The target is an Arm DNA-binding domain-containing protein from an uncultured Alistipes species.

Target sequence, possibly a single domain: MERKRFSVTYFLRKARTNKAGLTPILARITTNGVSKEIYIQCLVPADKWSQFKERATGKDKLCQQVNSYLDDYRAIGR

Starting nanobody (both chains are numbered sequentially): EVQLVESGGGLVQPGGSLRLSCAASGRTVRLNMMAWFRQAPGQEREFVAGIGPLGQITLYADSVRGRFTNSRDNSKNTLYLQMNSLRAEDTAVYYCAAVRFLYTDSGESESAYDYWGQGTLVTVSS

In silico complex, binder last:
Amino acid sequence: MERKRFSVTYFLRKARTNKAGLTPILARITTNGVSKEIYIQCLVPADKWSQFKERATGKDKLCQQVNSYLDDYRAIGR
Amino acid sequence: EVQLVESGGGLVQPGGSLRLSCAASGRTVRLNMMAWFRQAPGQEREFVAGIGPLGQITLYADSVRGRFTNSRDNSKNTLYLQMNSLRAEDTAVYYCAAVRFLYTDSGESESAYDYWGQGTLVTVSS
Repeated sequence: MERKRFSVTYFLRKARTNKAGLTPILARITTNGVSKEIYIQCLVPADKWSQFKERATGKDKLCQQVNSYLDDYRAIGR
Repeated sequence: EVQLVESGGGLVQPGGSLRLSCAASGRTVRLNMMAWFRQAPGQEREFVAGIGPLGQITLYADSVRGRFTNSRDNSKNTLYLQMNSLRAEDTAVYYCAAVRFLYTDSGESESAYDYWGQGTLVTVSS
């Protein structure tokens, strides 16, 4: 069985929240024990984010689109 | 495989306007950062404008800020560049660029992008 290419976790950087109240989402990518954090260029209101689920929680189009991008990154890591 | 095709280039007078389009085609593909670069004869290719996957984040080169507007319509997989108040120094071949998965914080570097179009020529001349 081939071992995975890398793993991804998501978190918010609340210190970088913009004037509209939108907070950037970062991906922590770990490959062979080495981690790198990147901005995935998506913003979400912090009150529409579940850190436990690592997903946007709203049902609006923005949250649906955010979650679609998160799923894409996870699919690569498997 | 993603293919990018630019259109909308042409000859325009100084002070005029032009709207470039870039259609992304291929299988259903969600693209992250998309950008415009340009290259004048004898010059290195330079960053013009970038836009994040949800249109929330935009980047502009200082030379075009306030004159150019980058936008995207993800339902059509199309990137647009509205160019106003054009100047002779804006004359260049304009290239569309895109990436599926951004692994760097810099959207202004050519190396961030995996897919490139063929370019469309914009000439600003009297």

All structures and binding effects described here, however plausible, are computed rather than measured.

## Round 1: D105->E

D105->E has the advantage in predicted binding over the starting design, the first reference. This CDR3 residue still lies against target Y39, and adds a salt bridge to target R16 and a backbone hydrogen bond to target Q41. Glutamate's extra methylene probably brings the charge within reach of the arginine. The variant becomes the reference.

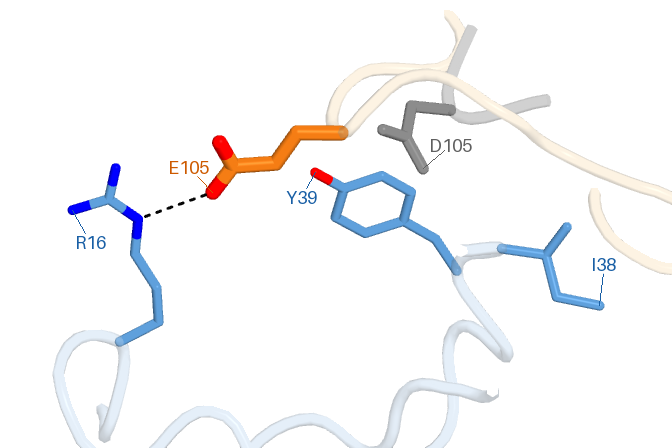
D105->E with target R16, I38 and Y39, showing the old side chain in gray, the new one in orange and target residues in blue. Here and below, any dashes link polar atoms that lie close in one sampled model; a bond that most other predictions lack is treated as absent in the text.

## Round 2: G52->T

G52->T is predicted to strongly disfavor complex formation and is dropped. The CDR2 glycine only grazes target Q41, and the variant cannot be placed reliably on the target. The loop may need glycine's small size or backbone freedom.

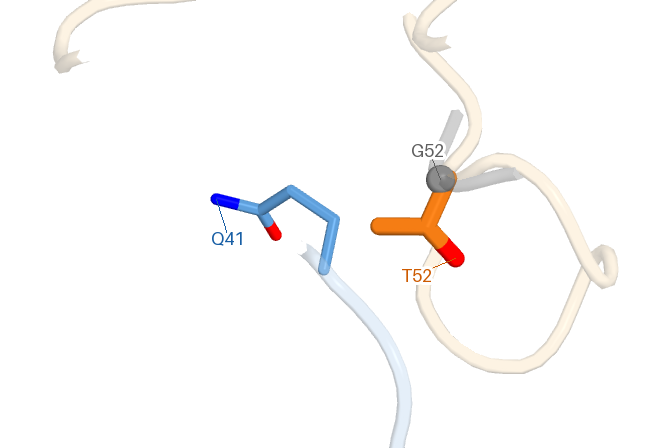
G52->T beside target Q41.

## Round 3: L54->I + F101->L

With L54->I + F101->L in place, the binder is predicted to outperform the reference, and both are kept. In CDR2, I54 retains contact with target C42, Q65 and V66 and adds Y69. In CDR3, the smaller L101 keeps target I38 and Y73 but loses I29 and I76. Binder R30 also gains contact with target Y73. This round alone cannot apportion the benefit.

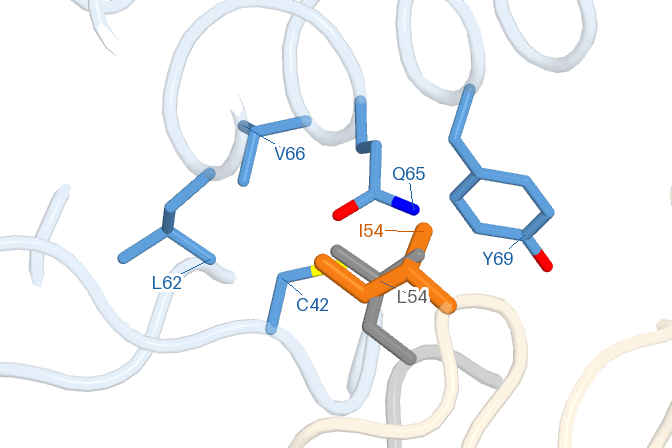
L54->I among target C42, L62, Q65, V66 and Y69.

## Round 4: R30->F + N32->D

R30->F + N32->D is modelled as sharply affinity-reducing, and neither is kept. In the reference CDR1, R30 hydrogen-bonds to the backbone of target D72, and N32 to target Y73 and the Y39 backbone. The variant has no dependable binding geometry. Losing hydrogen-bond donors is a possible cause, but the substitutions are not tested separately.

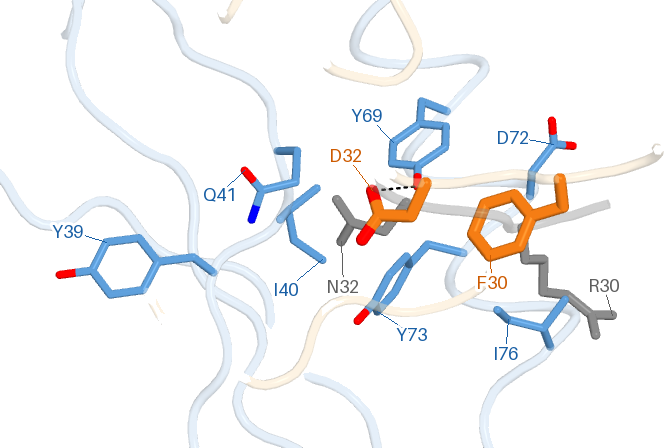
R30->F + N32->D with target Y39, I40, Q41, Y69, D72, Y73 and I76.

## Round 5: T104->D

Against T104->D, the reference holds the advantage in computed binding and stays. Either side chain at this CDR3 position merely brushes target Y39, so the contacts do not explain the loss.

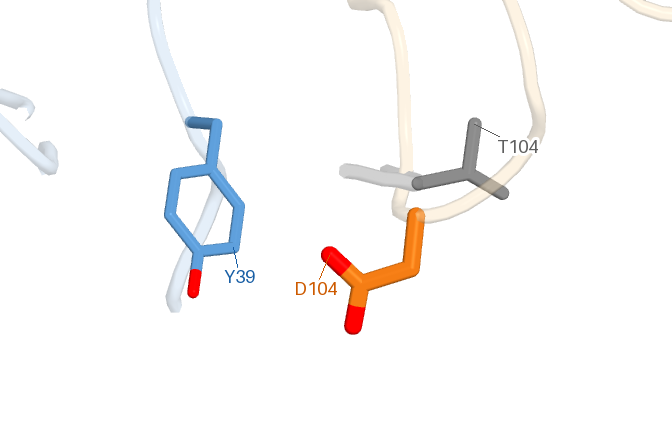
T104->D beside target Y39.

## Round 6: I54->L

The reversion I54->L is expected to disfavor complex formation, so I54 remains. Leucine meets target C42, Q65 and V66 but loses Y69. Since the side chains are equal in size, isoleucine's branch near the backbone may better suit this largely helical patch.

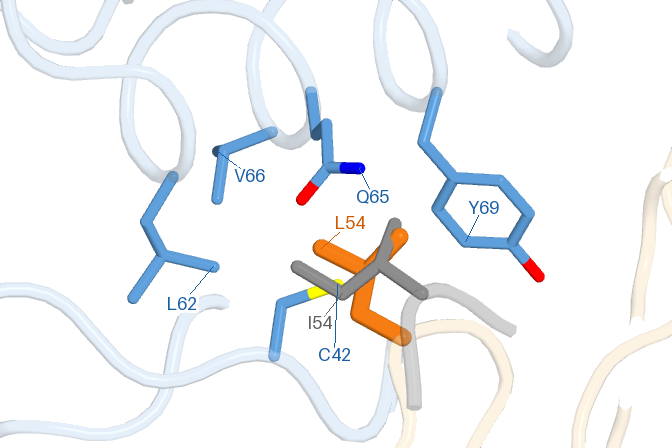
I54->L among target C42, L62, Q65, V66 and Y69.

## Round 7: L101->F

With L101->F in place, the binder roughly matches the reference in predicted binding, and L101 stays. Phenylalanine adds target I29 to the contacts with I38 and Y73, while binder V29 reaches target D72. Either hydrophobic residue appears adequate. Together with round 6, this points to I54 as the source of the gain in round 3.

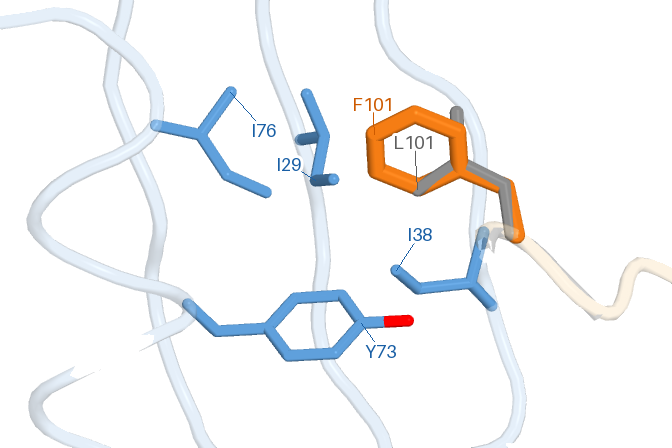
L101->F with target I29, I38, Y73 and I76.

## Round 8: Y103->E

Y103->E is computed to be about affinity-neutral and is not adopted. The CDR3 tyrosine rests against target K36 and I38, whereas glutamate keeps the I38 contact and forms a salt bridge with K36. The charge pair may only offset the loss of the ring and the cost of desolvation.

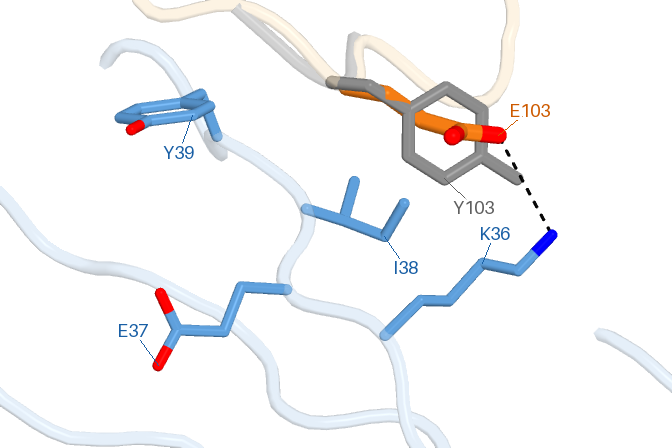
Y103->E alongside target K36, E37, I38 and Y39.

## Round 9: G52->T

When G52->T is tried on the current reference, the predicted binding advantage lies heavily with the reference, and glycine stays. Threonine contacts target Q41 more fully than glycine does, but binder I57 loses its own contact with that residue. As in round 2, a side chain here may crowd or reshape CDR2.

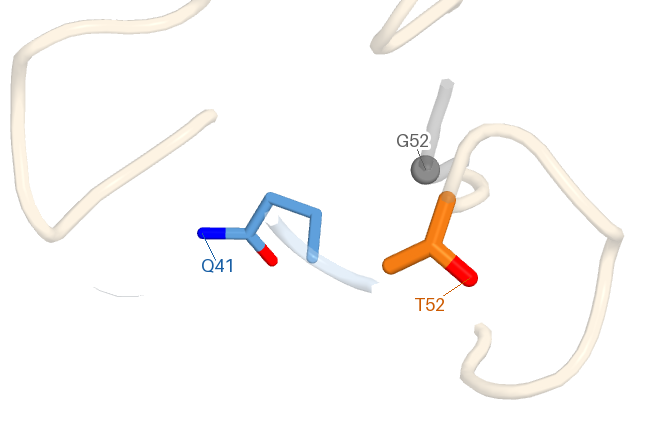
G52->T next to target Q41.

## Round 10: I57->L

I57->L is predicted to greatly disfavor complex formation and is discarded. Both isomers at this CDR2 position touch target Q41 and L43, so the contacts leave the loss unexplained. Beta branching may help hold the local backbone in shape.

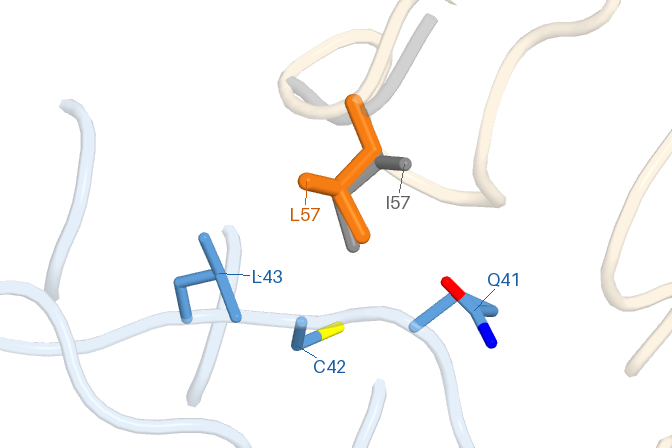
I57->L with target Q41, C42 and L43.

## Round 11: Q56->I

With Q56->I in place, the modelled binder falls far short of the reference, which stands. Isoleucine preserves this CDR2 position's contacts with target L43 and L62, but cannot make glutamine's hydrogen bond to the L43 backbone. That polar partner probably matters despite the nonpolar side chains around it.

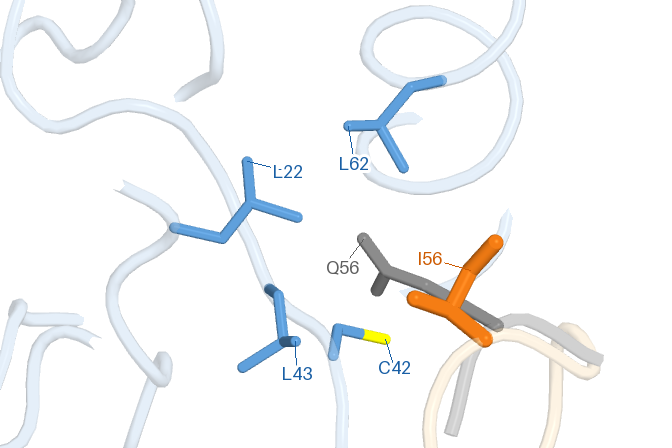
Q56->I among target L22, C42, L43 and L62.

## Round 12: L102->G

L102->G is predicted to be affinity-enhancing and is carried forward. The CDR3 leucine lies against target Y39 and Q41 and forms a backbone-to-backbone hydrogen bond with Y39, whereas glycine only skims target I38 and Y39. In the new reference, binder Y103 makes that bond instead.

CDR1 also adjusts. N32 gains contact with target I40 and a hydrogen bond to its backbone, R30 trades target Y73 and I76 for Y69, and L31 loses its backbone hydrogen bond to target Y69. Glycine may help indirectly, by letting the loops settle differently.

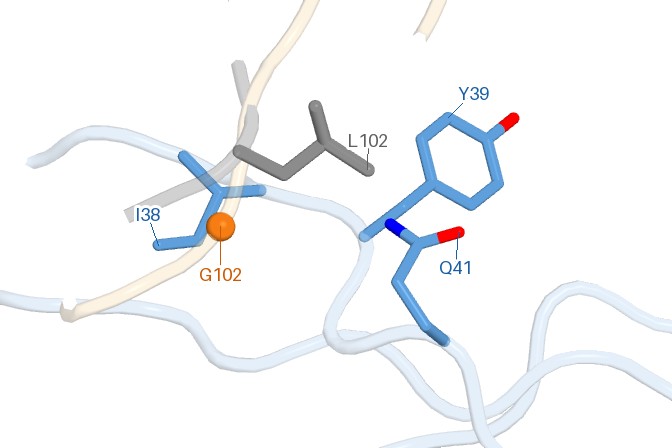
L102->G with target I38, Y39 and Q41.

## Round 13: N32->Y

Compared with N32->Y, the reference has a large advantage in expected binding and is retained. In CDR1, N32 hydrogen-bonds to target Y69 and the I40 backbone, while the variant yields no trustworthy model of the complex. A bulky ring probably cannot reproduce the compact amide's bonding geometry.

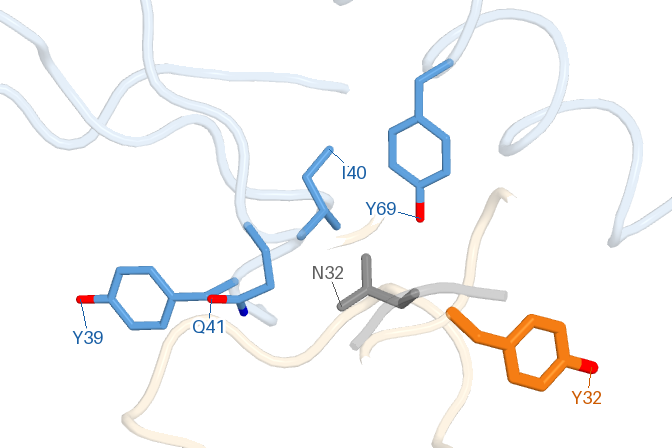
N32->Y overlaid on the reference pose, with target Y39, I40, Q41 and Y69.

## Round 14: P53->H

P53->H is expected to strongly disfavor complex formation, so proline stays. This CDR2 residue contacts target Q41 and Y69, of which histidine keeps only Y69. Binder I54 loses target Q65 and binder T104 loses target I38, although binder R30 gains target I76. Proline's rigid ring may position the loop as well as supply contact.

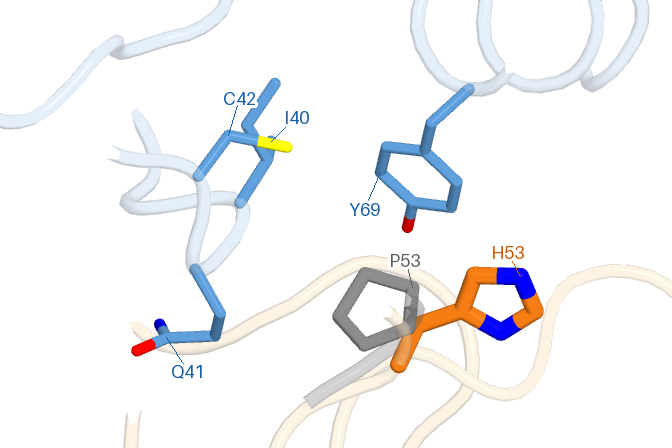
P53->H with target I40, Q41, C42 and Y69.

## Round 15: Y103->R

With Y103->R in place, the binder is predicted to underperform the reference by a wide margin, and the substitution is dropped. Binder Y103 now pairs its backbone with that of target Y39, and both touches and hydrogen-bonds to target Q41. No reliable bound arrangement emerges for arginine, whose long, positively charged side chain may suit this site poorly.

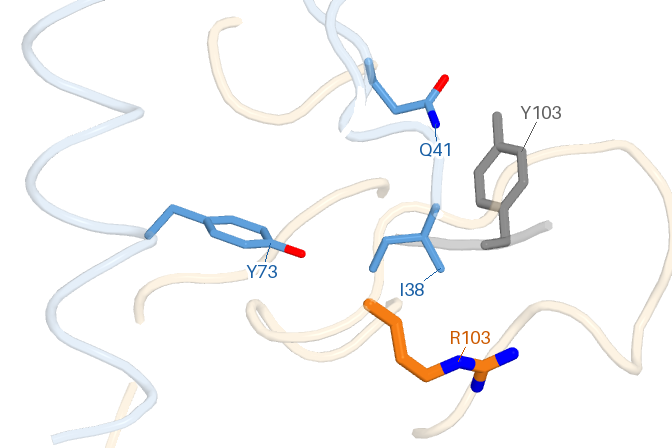
Y103->R overlaid on the reference pose, with target I38, Q41 and Y73.

## Round 16: Y103->L

Y103->L is modelled as affinity-enhancing and joins the reference. Leucine keeps the backbone pairing with target Y39 and the contact with target Q41, giving up the hydrogen bond to the latter. Binder N32 gains contact with target Q41, and binder L101 with target I38. A smaller nonpolar side chain may let these residues sit closer.

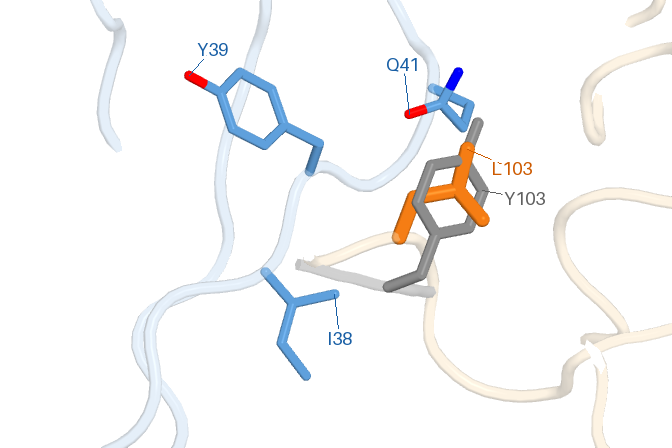
Y103->L alongside target I38, Y39 and Q41.

## Round 17: I54->L

Against I54->L, the updated reference has the advantage in predicted binding, so I54 is kept. Leucine retains target C42, Q65 and Y69 and adds V66, while binder Q56 loses target L62. Because the Y69 contact survives this time, side-chain shape seems a better explanation of the preference than that contact alone.

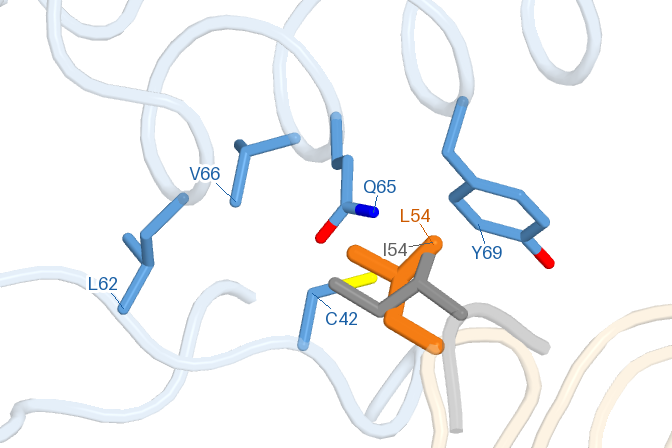
I54->L with target C42, L62, Q65, V66 and Y69.

## Final design

The best design comes from round 16 and carries L54->I + F101->L + L102->G + Y103->L + D105->E. Its predicted binding is far better than that of the starting design, and its interface is modelled with confidence.

Final sequence: EVQLVESGGGLVQPGGSLRLSCAASGRTVRLNMMAWFRQAPGQEREFVAGIGPIGQITLYADSVRGRFTNSRDNSKNTLYLQMNSLRAEDTAVYYCAAVRLGLTESGESESAYDYWGQGTLVTVSS

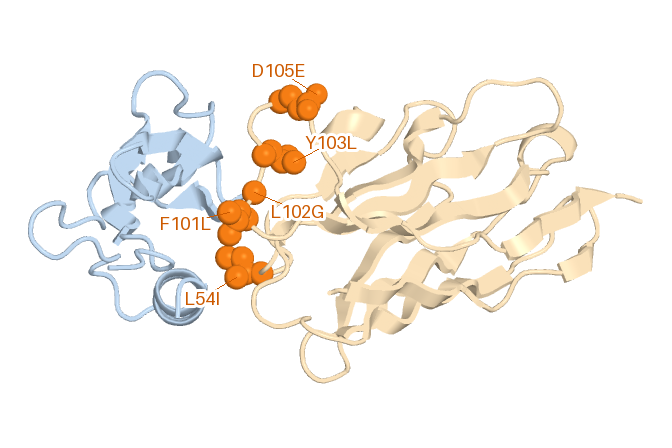
The final complex, with the target in pale blue, the binder in pale orange and side chains that differ from the start as orange spheres.

## What the predictions favor

The predictions favor a binder that hydrogen-bonds to the target backbone and sets compact nonpolar side chains against the target's I38 to L43 stretch and nearby helix. In CDR1 and CDR2, polar R30, N32 and Q56 bond to the backbones of target D72, I40 and L43, respectively, although R30 is never varied alone. CDR2 also does best with glycine at 52, proline at 53 and beta-branched isoleucine at 54 and 57, which together cover target Q41, C42, L43, Q65 and Y69.

In CDR3, the models favor leucine or phenylalanine at 101 against target I38 and Y73, glycine at 102, and leucine at 103, whose backbone pairs with target Y39. Threonine is preferred to aspartate at 104. Glutamate at 105 helps when introduced, though its salt bridge is not among the final contacts.

The predictions argue against added bulk at binder positions 32, 52 and 53, leucine at 54 or 57, isoleucine in place of the amide at 56, arginine at 103, and R30->F + N32->D together.